The binder, an antibody Fv, covered a largely helical surface of a helix-turn-helix domain-containing protein from Lactobacillaceae, where aromatic side chains lie among polar and charged ones.

Target sequence: MDDAEKYLRTRSQQDPEFASDYKQAKLNQQLGYAVWQLRNDMGLSVKDFAVKIGQTEQEVSAMEDGSKELTVKELAQIAEKTQRKINFQFS

Starting design: VH: QVHLEESGGGLVKPGGSLRLSCVASGFFFILFGMSWIRQAPGKGLEWLSYINADGSVISNADSMKGRFTISRDNARSSLYLQVHSLRVEDTAVYYCARDGFPGLDHPTILKHWGQGTLVTVSS VL: QSALTQPPSASGTPGQRVTISCSGSSSNIGGNGVHWYQQLPGTAPKLLIYSNNDRRSGVPDRFSGSRSGTSASLAISGLRSEDEADYYCAAYDSSGDTYVFGTGTKVTVL

Folding the sequences together gives this model.
């Protein structure tokens, strides 16, 4: 177990609210990176991608930087509008 | 708000050592890789080193050549640069910066910067 | 590590368009794209453009970026006095596993 994993375990045991907030922040950041990768793979600007998925530029930027909690409905809408699949796994 | 604050700069004689610190707040520090960058007076930006989120991957510019060591302490939300065998040409403002994307093993975008700490190497 | 090449200076009058070139290689700009940083006098750099042409939130649309092959360009249209700053391109370089800044361009508003 590396030092980062040890810190997370210790801190999470001490404060359950930290554990929940950390997991949510990590997921938001991971989904934001995935949205950015999708847009970059399509060669689209933030403006053109926002139009394609029916969102504002501000909303797209918030998704990509991880400041927005994406809902399952929003993820499904992105996948539909970009003709992509979503794969979920619990591990 | 993401905030980065460097400290530990100052006047040091050639051959001396310093430990630079960067304290992070407003985000989960352990999610992001971090870089050090320096800028000599009147000169351009020089990237020095990157450490990934869990500290397992470190990348260094050739100019560091084992004289500088990057590290992090997640309990203190702090990034460090240990600088050894300082030379006059190491005189610069030293910046820390957070990467724009989590969990990467190399720098991509230096999205958030501190305001810098000045290191002056003079006899 | 090799710096990316930029002109040392560029200038224009208010309202004009200024462009800044950035030249690299296949291991940096060509393979990994380019980012642009603005440094106002006496301040830390800040991210301006990332991934070739994406503006950071809050950056006006008169700033635009492009990449072609191993070269990149930053354009400032409708030049204003507050745009007087140093501008740096940068990229990840996969051959050395390093991050490389350009040599920097001072933009002067006349």
């Amino acid at each position: 177990m590396d030092d980062a994993e040890k810190y997370l375990r210790t801190r999470s045991q001490q404060d359950p609210e930290f554990a929940s907030d950390y997991k949510q922040a990590k997921l938001n950041q991971q989904l934001g990176y995935a949205v950015w990768q999708l847009r970059n793979d399509m060669g689209l600007s933030v403006k053109d991608f926002a139009v394609k998925i029916g969102q504002t530029e501000q909303e797209v930027s918030a998704m990509e930087d991880g400041s927005k909690e994406l809902t399952v409905k929003e993820l499904a809408q992105i996948a539909e509008k970009t003709q992509r699949k979503i794969n979920f796994q619990f591990s | 708000q993401v905030h980065l604050e460097e400290s530990g700069g100052g006047l040091v004689k050639p051959g001396g050592s310093l430990r630079l610190s960067c304290v992070a707040s407003g985000f989960f520090f352990i999610l992001f890789g971090m870089s050090w960058i320096r800028q000599a007076p009147g000169k351009g930006l020089e990237w020095l080193s990157y450490i990934n989120a869990d500290g397992s991957v470190i990348s260094n510019a050739d100019s560091m050549k084992g004289r500088f060591t990057i590290s992090r302490d997640n309990a203190r939300s702090s990034l460090y640069l240990q600088v050894h065998s300082l030379r006059v040409e190491d005189t610069a403002v030293y910046y820390c910066a957070r990467d724009g994307f989590p969990g990467l093993d190399h720098p991509t975008i230096l999205k958030h910067w501190g305001q810098g700490t000045l290191v002056t190497v003079s006899s | 590590q090799s710096a990316l090449t930029q002109p040392p200076s560029a200038s224009g009058t208010p309202g004009q368009r200024v462009t800044i070139s950035c030249s690299g290689s296949s291991s940096n700009i060509g393979g990994n794209g380019v980012h642009w940083y603005q440094q106002l006098p006496g301040t830390a750099p800040k991210l301006l453009i990332y991934s070739n042409n994406d503006r950071r939130s809050g950056v006006p649309d008169r700033f635009s970026g492009s990449r072609s092959g191993t070269s990149a360009s930053l354009a400032i249209s409708g030049l204003r006095s507050e745009d007087e700053a140093d501008y740096y391109c940068a990229a990840y370089d996969s051959s050395g596993d390093t991050y490389v800044f350009g040599t920097g361009t001072k933009v002067t508003v006349l």

All structures and outcomes described here were computed, and none was confirmed by experiment. Numbering runs sequentially along each chain and follows no antibody scheme. Binder residues are marked VH or VL, and unmarked residues belong to the target. Each trial was made on the best design so far, called the template.

## Trial 1: CDR-H1, CDR-H3 and the VL framework

VH L31F/K111P was combined with VL Y50F. VH Leu31 lay against target Tyr22, Ala25 and Lys26, while VH Lys111 only grazed Asp65 and VL Tyr50 brushed Trp36, Arg39 and Glu64. The combination was predicted to be harmful, and the starting design remained the template. No reliable pose emerged, so the loss could not be traced to a particular contact.

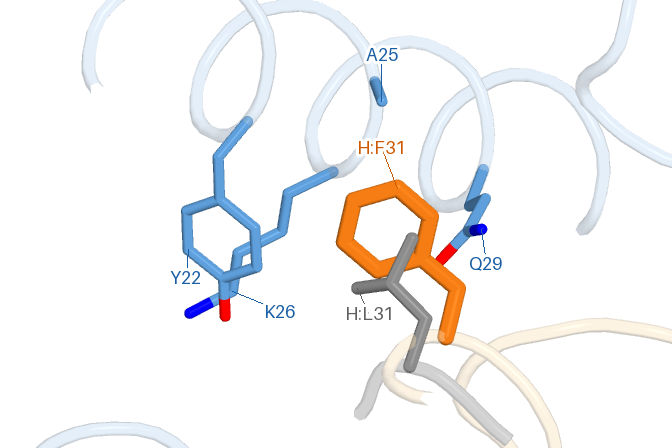
VH L31F beside target Tyr22, Ala25, Lys26 and Gln29, with the old side chain gray, the new one orange and target residues blue. In every panel, a dashed line is a polar contact in that particular model; the description keeps to bonds found in a majority of the models.

## Trial 2: CDR-H3

VH F101L/K111N replaced a ring resting on target Tyr33 and Trp36, along with the lysine near Asp65. The pair was predicted to be harmful and was dropped. The variant could not be placed with confidence, which left the cause open.

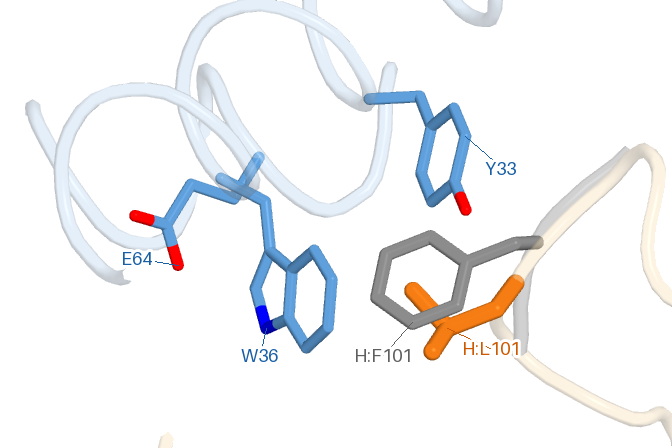
VH F101L with target Tyr33, Trp36 and Glu64.

## Trial 3: A glycine in CDR-H3

VH G103P altered a residue that had no stable contact with the target. This single edit was predicted to be very helpful, and the variant became the template.

VH Pro103 settled against Gln29 and Tyr33, about a helical turn apart, and its neighbours rearranged. The VH Leu31 backbone gained a hydrogen bond to Gln29, VH Phe101 moved from Tyr33 to Glu64 and Asp65, and VH Phe32 and VH Pro102 lost their packing with Gln29. Proline probably contributed both a nonpolar surface against the helix and a stiffer backbone than glycine allows.

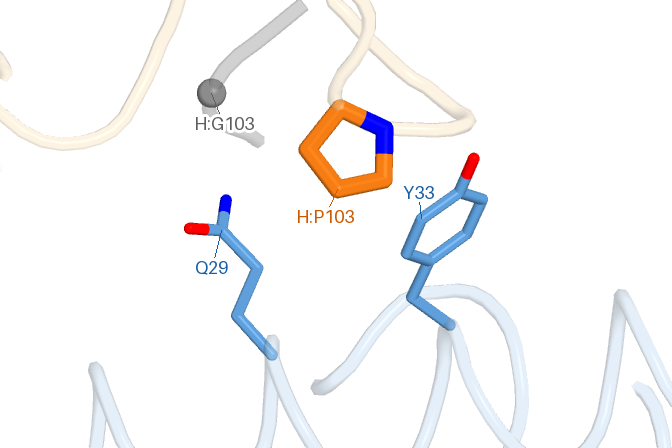
VH G103P with target Gln29 and Tyr33, the old binder overlaid on the new pose.

## Trial 4: CDR-H3 and CDR-L3

VH F101M/L104P was made with VL T98V. VH Phe101 touched Glu64 and Asp65, VH Leu104 touched Tyr33, and VL Thr98 had no steady partner. The set was predicted to be very harmful and was discarded. VH Met101 lay against Gln29, VH Pro104 lost contact with Tyr33, and VL Tyr50 lost a hydrogen bond to Ser61. Removing the leucine from Tyr33 may have contributed, although that edit was not isolated.

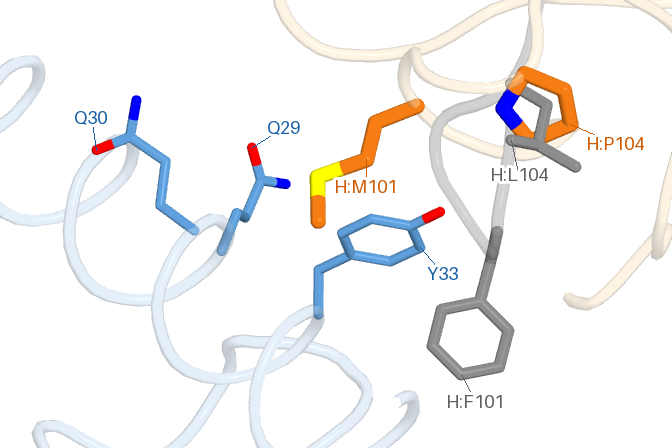
VH F101M/L104P with target Gln29, Gln30 and Tyr33, the old binder overlaid on the new pose.

## Trial 5: CDR-H3 and CDR-L1

VH F101M, replacing the ring beside Glu64 and Asp65, was paired with VL G33S, at a glycine without lasting target contact. These edits were predicted to be harmful, so the template stood. VH Met101 reached Tyr33 and Trp36, but VH Pro102 lost both and VH Pro103 left Gln29. VL Ser33 made no stable contact. The methionine may have displaced existing packing in this setting.

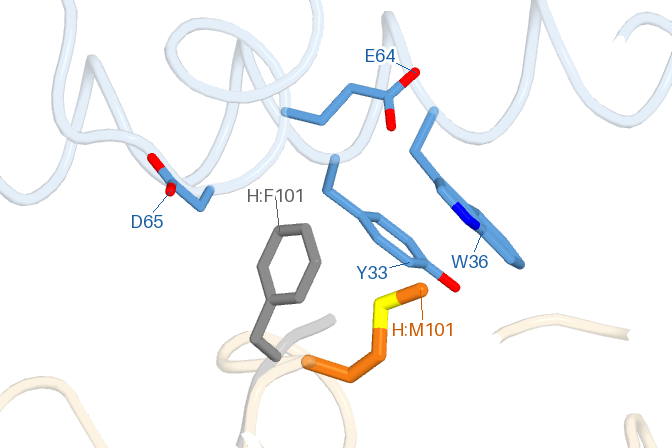
VH F101M with target Tyr33, Trp36, Glu64 and Asp65.

## Trial 6: CDR-H1 and CDR-H3

VH L31Y/F101H changed the leucine that lay on Tyr22, Ala25 and Lys26 and bonded through its backbone to Gln29, plus the phenylalanine by Glu64 and Asp65. Predicted to be very harmful, the pair was rejected. No dependable pose was obtained. As in trial 1, an aromatic ring may have been too bulky at VH position 31, though other edits accompanied it both times.

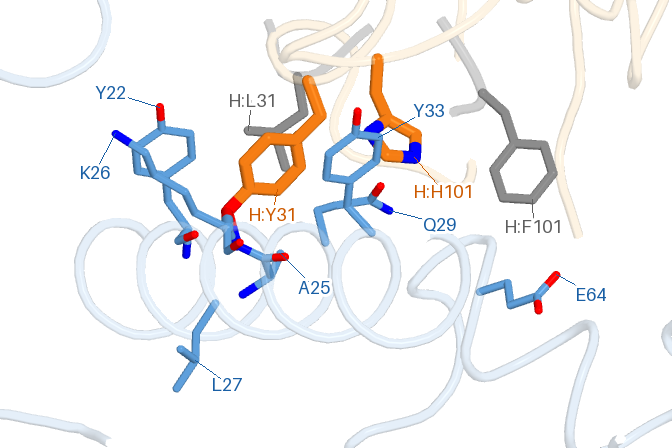
VH L31Y/F101H with target residues including Tyr22, Ala25, Lys26, Gln29, Tyr33 and Glu64.

## Trial 7: VH Leu104 and VL Gly33

VH L104P removed the leucine on Tyr33, and VL G33S again changed a glycine with no steady partner. The result was predicted to be harmful and was not kept. Neither new residue engaged the target, VH Phe101 left Glu64 and Asp65, and VH Pro102 left Trp36. Together with trial 4, this suggested that proline at VH position 104 sacrificed useful packing and disturbed the loop.

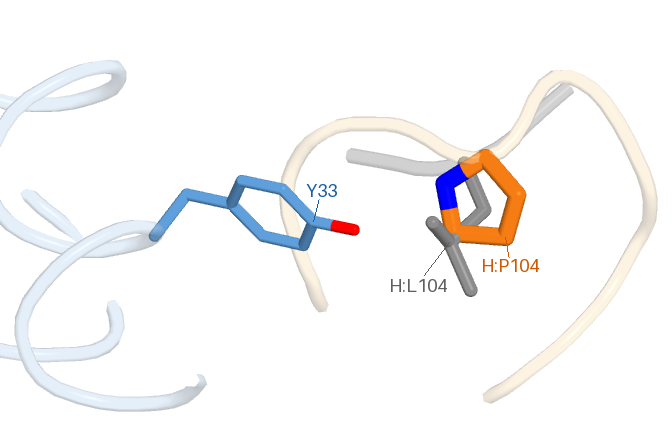
VH L104P with target Tyr33.

## Trial 8: CDR-H2 and CDR-H3

VH D54F/P103V replaced an aspartate close to the like charge of target Asp2, and the proline on Gln29 and Tyr33. The edits were predicted to be very harmful and were set aside. The pose was uncertain. Losing the proline's constraint plausibly outweighed any relief of repulsion, but the new phenylalanine could also have been responsible.

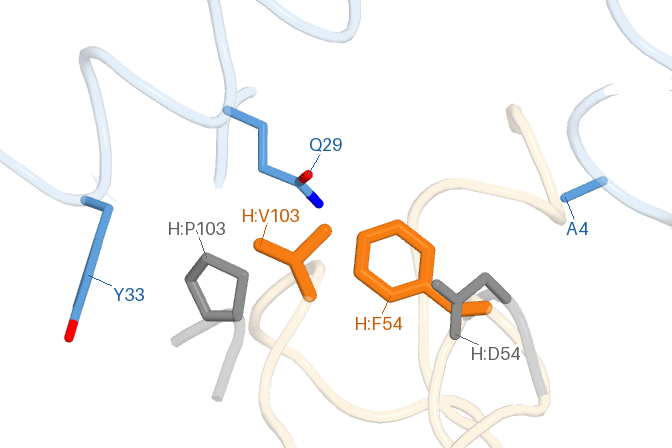
VH D54F/P103V with target Ala4, Gln29 and Tyr33, the variant overlaid on the template's pose.

## Trial 9: Aromatic residues in both chains

VH F32D/F101Q was joined by VL Y50S. VH Phe32 skimmed Gln29, VH Phe101 met Glu64 and Asp65, and VL Tyr50 hydrogen-bonded to Ser61. This set was predicted to be harmful, leaving the template unchanged.

VH Asp32 formed a hydrogen bond to Gln29, VH Gln101 rested on Tyr33, and VL Ser50 had no stable contact. VH Leu31 and VH Pro102 gained packing with Gln29, but the former lost its backbone bond and the latter lost Tyr33 and Trp36. The new contacts apparently did not repay those losses.

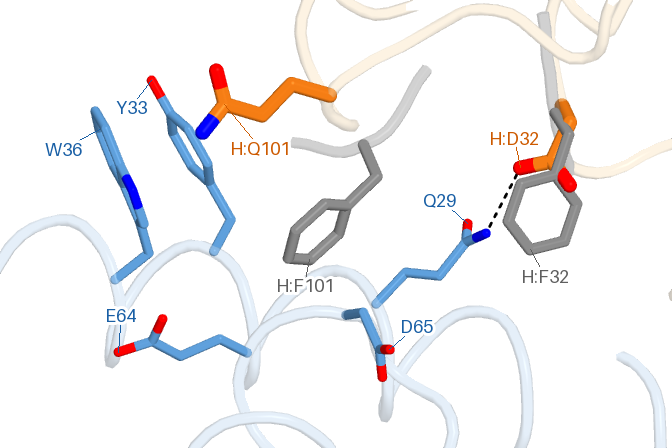
VH F32D/F101Q with target Gln29, Tyr33, Trp36, Glu64 and Asp65.

## Trial 10: CDR-H1

VH F28T/I30Y exchanged a phenylalanine lying across Phe18, Asp21, Tyr22 and Ala25, and an isoleucine against Leu8 and Tyr22. The exchange was predicted to be very harmful and went no further. No trustworthy pose resulted. Threonine may have been too small and polar for this largely hydrophobic patch, or tyrosine too large.

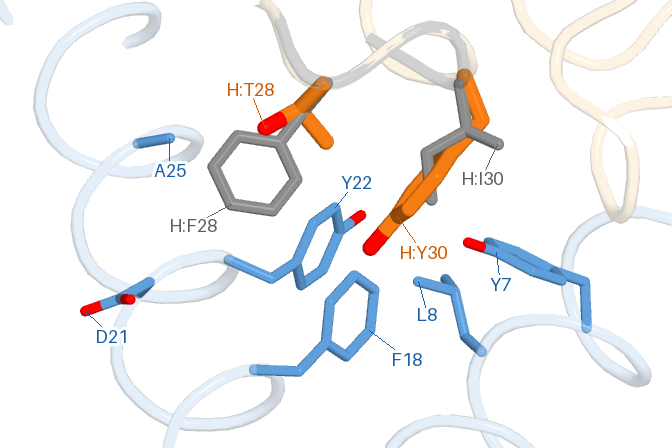
VH F28T/I30Y with target Tyr7, Leu8, Phe18, Asp21, Tyr22 and Ala25, the variant overlaid on the template's pose.

## Trial 11: VH Phe28 and VH Phe101

VH F28L/F101M replaced the ring spanning Phe18, Asp21, Tyr22 and Ala25 and the ring beside Glu64 and Asp65. The pair was predicted to be helpful, and both edits entered the template.

VH Leu28 retained only Phe18, while VH Met101 met Trp36. VH Asn74 gained packing and a hydrogen bond with Asp3, and VH Asp54 no longer sat near Asp2. VH Pro102 traded Tyr33 for Gln29, and VH Ala75 left Tyr7. Slimmer hydrophobic side chains may have let the Fv seat differently. Because VH F101M had also appeared in harmful sets, any benefit from it probably depended on context.

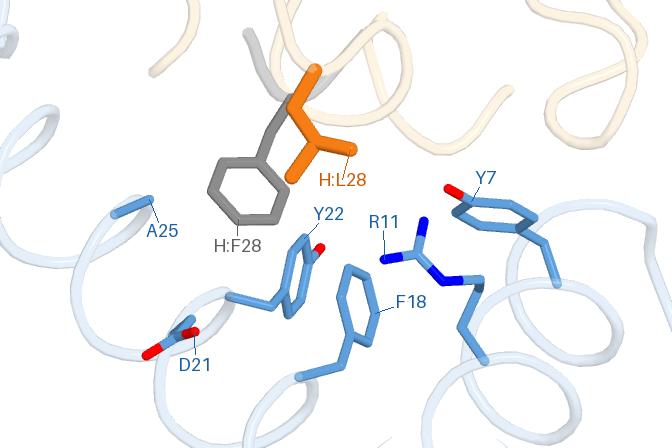
VH F28L with target Tyr7, Arg11, Phe18, Asp21, Tyr22 and Ala25.

## Trial 12: CDR-H3 and CDR-L2

VH K111L was tested with VL S51L. The lysine scarcely reached Asp65, whereas the serine sat against Trp36. Together they were predicted to be very harmful, and neither edit was retained. Without a credible pose, contacts offered no explanation.

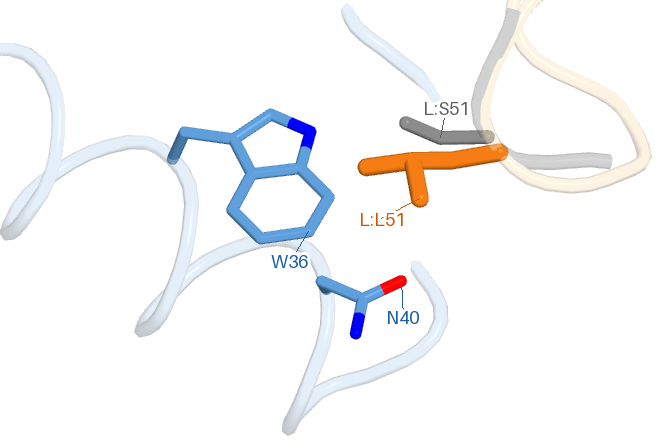
VL S51L with target Trp36 and Asn40, the variant overlaid on the template's pose.

## Trial 13: CDR-H1 and CDR-L2

VH I30A shortened a side chain nestled among Ala4, Tyr7, Leu8 and Tyr22, and VL D54F replaced the salt-bridge partner of Arg39. The combination was predicted to be very harmful and was abandoned. Its placement was unresolved. Alanine cannot fill the space of isoleucine, and phenylalanine cannot form a salt bridge, so either edit could have accounted for the loss.

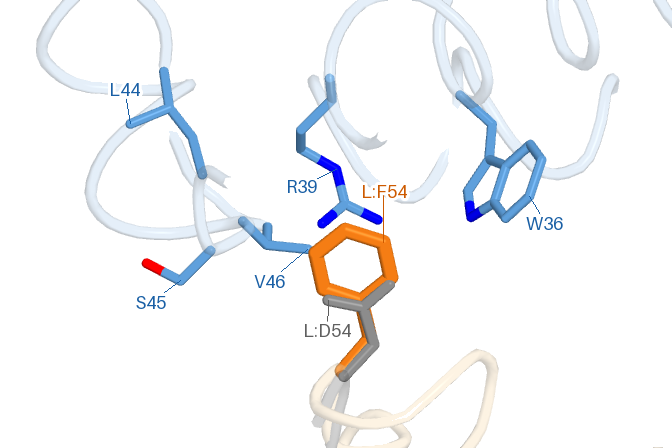
VL D54F with target Trp36, Arg39, Leu44, Ser45 and Val46, the variant overlaid on the template's pose.

## Trial 14: CDR-L2 and CDR-L3

Of the residues changed by VL S51Y/N53F/G96S, only VL Ser51 had a steady contact, with Trp36. The set was predicted to be helpful and was carried forward whole.

VL Tyr51 stayed on Trp36, now joined by VL Tyr50, and VL Phe53 reached Asn40 and Gly43, where the helix gives way to a loop. VL Ser96 made no stable contact. Broader aromatic packing was the likely source of the gain, although no edit was tested alone.

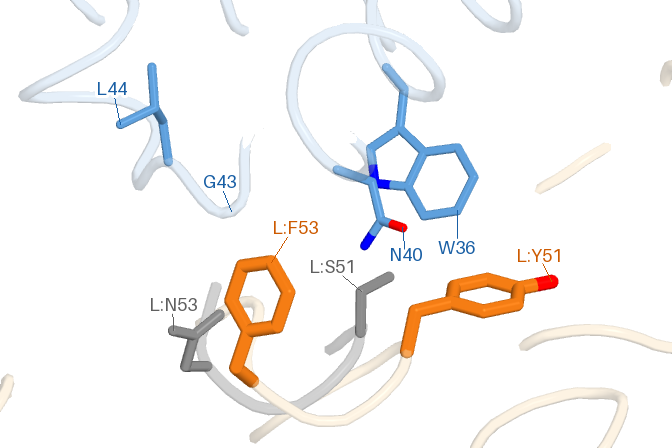
VL S51Y/N53F with target Trp36, Asn40, Gly43 and Leu44.

## Trial 15: VH Leu28 and VH Leu110

VH L28F/L110F restored the original ring in place of the leucine on Phe18 and enlarged a leucine with no steady partner. This was predicted to be harmful, and both leucines stayed.

VH Phe28 regained Asp21, Tyr22 and Ala25, while VH Phe110 found no partner. VH Ala75 returned to Tyr7, VL Phe53 reached Ser45, and VL Asp54 bonded to the Val46 backbone. However, VH Asn74 lost its packing and backbone hydrogen bond with Asp3, and VH Leu31 lost packing with Gln29. This partial reversal of trial 11 suggested that VH position 28 influenced seating, though an effect of VH Phe110 could not be excluded.

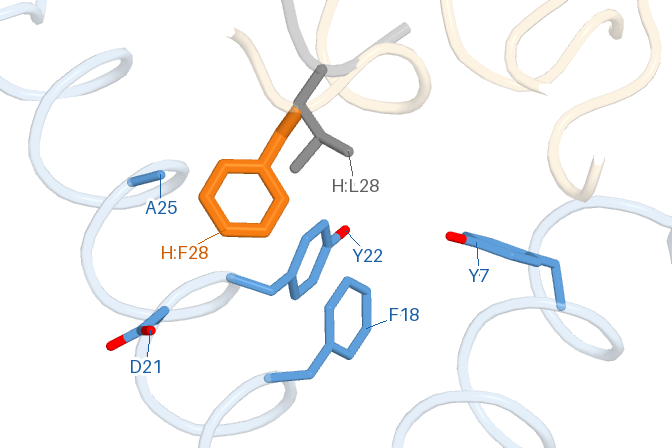
VH L28F with target Tyr7, Phe18, Asp21, Tyr22 and Ala25.

## Trial 16: CDR-H3 and the VL framework

VH L104V trimmed the leucine on Tyr33, and VL Y50R replaced a tyrosine on Trp36. The pair was predicted to be harmful and was not adopted. VH Val104 kept Tyr33, and VL Arg50 formed a salt bridge with Glu64 but lay near the like charge of Arg39. VH Leu31 lost Lys26, VH Pro103 lost Gln29, and VL Phe53 lost Asn40. Repulsion and reduced packing may have outweighed the new bridge.

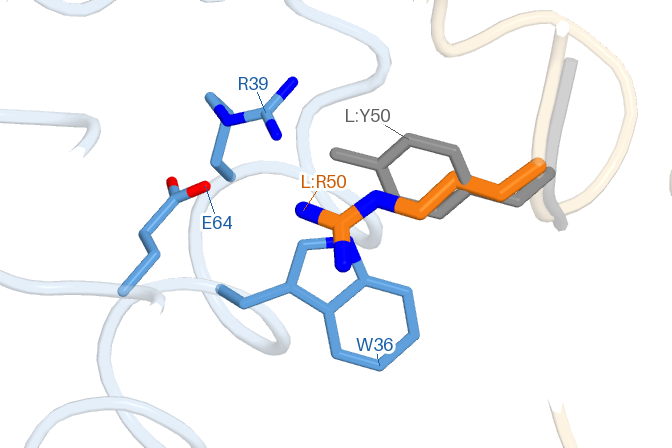
VL Y50R with target Trp36, Arg39 and Glu64.

## The resulting design

The best design came from trial 14 and carried VH F28L/F101M/G103P and VL S51Y/N53F/G96S. Relative to the start, these edits together were predicted to be very helpful, and the interface was modelled with confidence.

Final design: VH: QVHLEESGGGLVKPGGSLRLSCVASGFLFILFGMSWIRQAPGKGLEWLSYINADGSVISNADSMKGRFTISRDNARSSLYLQVHSLRVEDTAVYYCARDGMPPLDHPTILKHWGQGTLVTVSS VL: QSALTQPPSASGTPGQRVTISCSGSSSNIGGNGVHWYQQLPGTAPKLLIYYNFDRRSGVPDRFSGSRSGTSASLAISGLRSEDEADYYCAAYDSSSDTYVFGTGTKVTVL

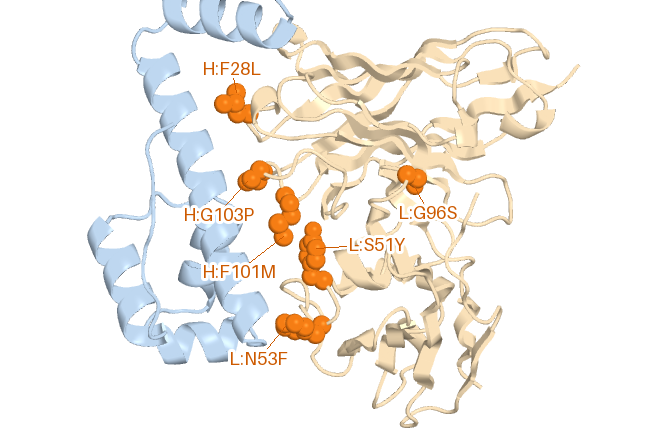
The whole final complex, with the target pale blue, the binder pale orange and side chains that differ from the start as orange spheres.

## What the predictions favored

In CDR-H1, the predictions favored medium-sized aliphatic side chains: VH Leu28 on Phe18, VH Ile30 among Ala4, Tyr7, Leu8 and Tyr22, and VH Leu31 along Tyr22, Ala25, Lys26 and Gln29. In CDR-H3, they favored VH Pro103 against Gln29, Gln30 and Tyr33, the only edit whose benefit was isolated, with nonpolar VH Met101, VH Pro102 and VH Leu104 covering the helix from Gln29 to Trp36.

On VL, they favored aromatic rings at positions 50 and 51 against Trp36, and at position 53 against Asn40 and Gly43. Polar contacts completed the interface: VH Asn74 with Asp3, the VH Leu31 backbone with Gln29, and VL Asp54 with Trp36 and Arg39.

The changes to avoid were all seen in combinations, so each remains tentative. On VH, they were aromatic rings at 30 or 31, alanine at 30, polar residues at 28, 32 or 101, proline at 104, and replacement of the proline at 103 or the lysine at 111. On VL, they were serine or arginine at 50, leucine at 51, and loss of the acid at 54.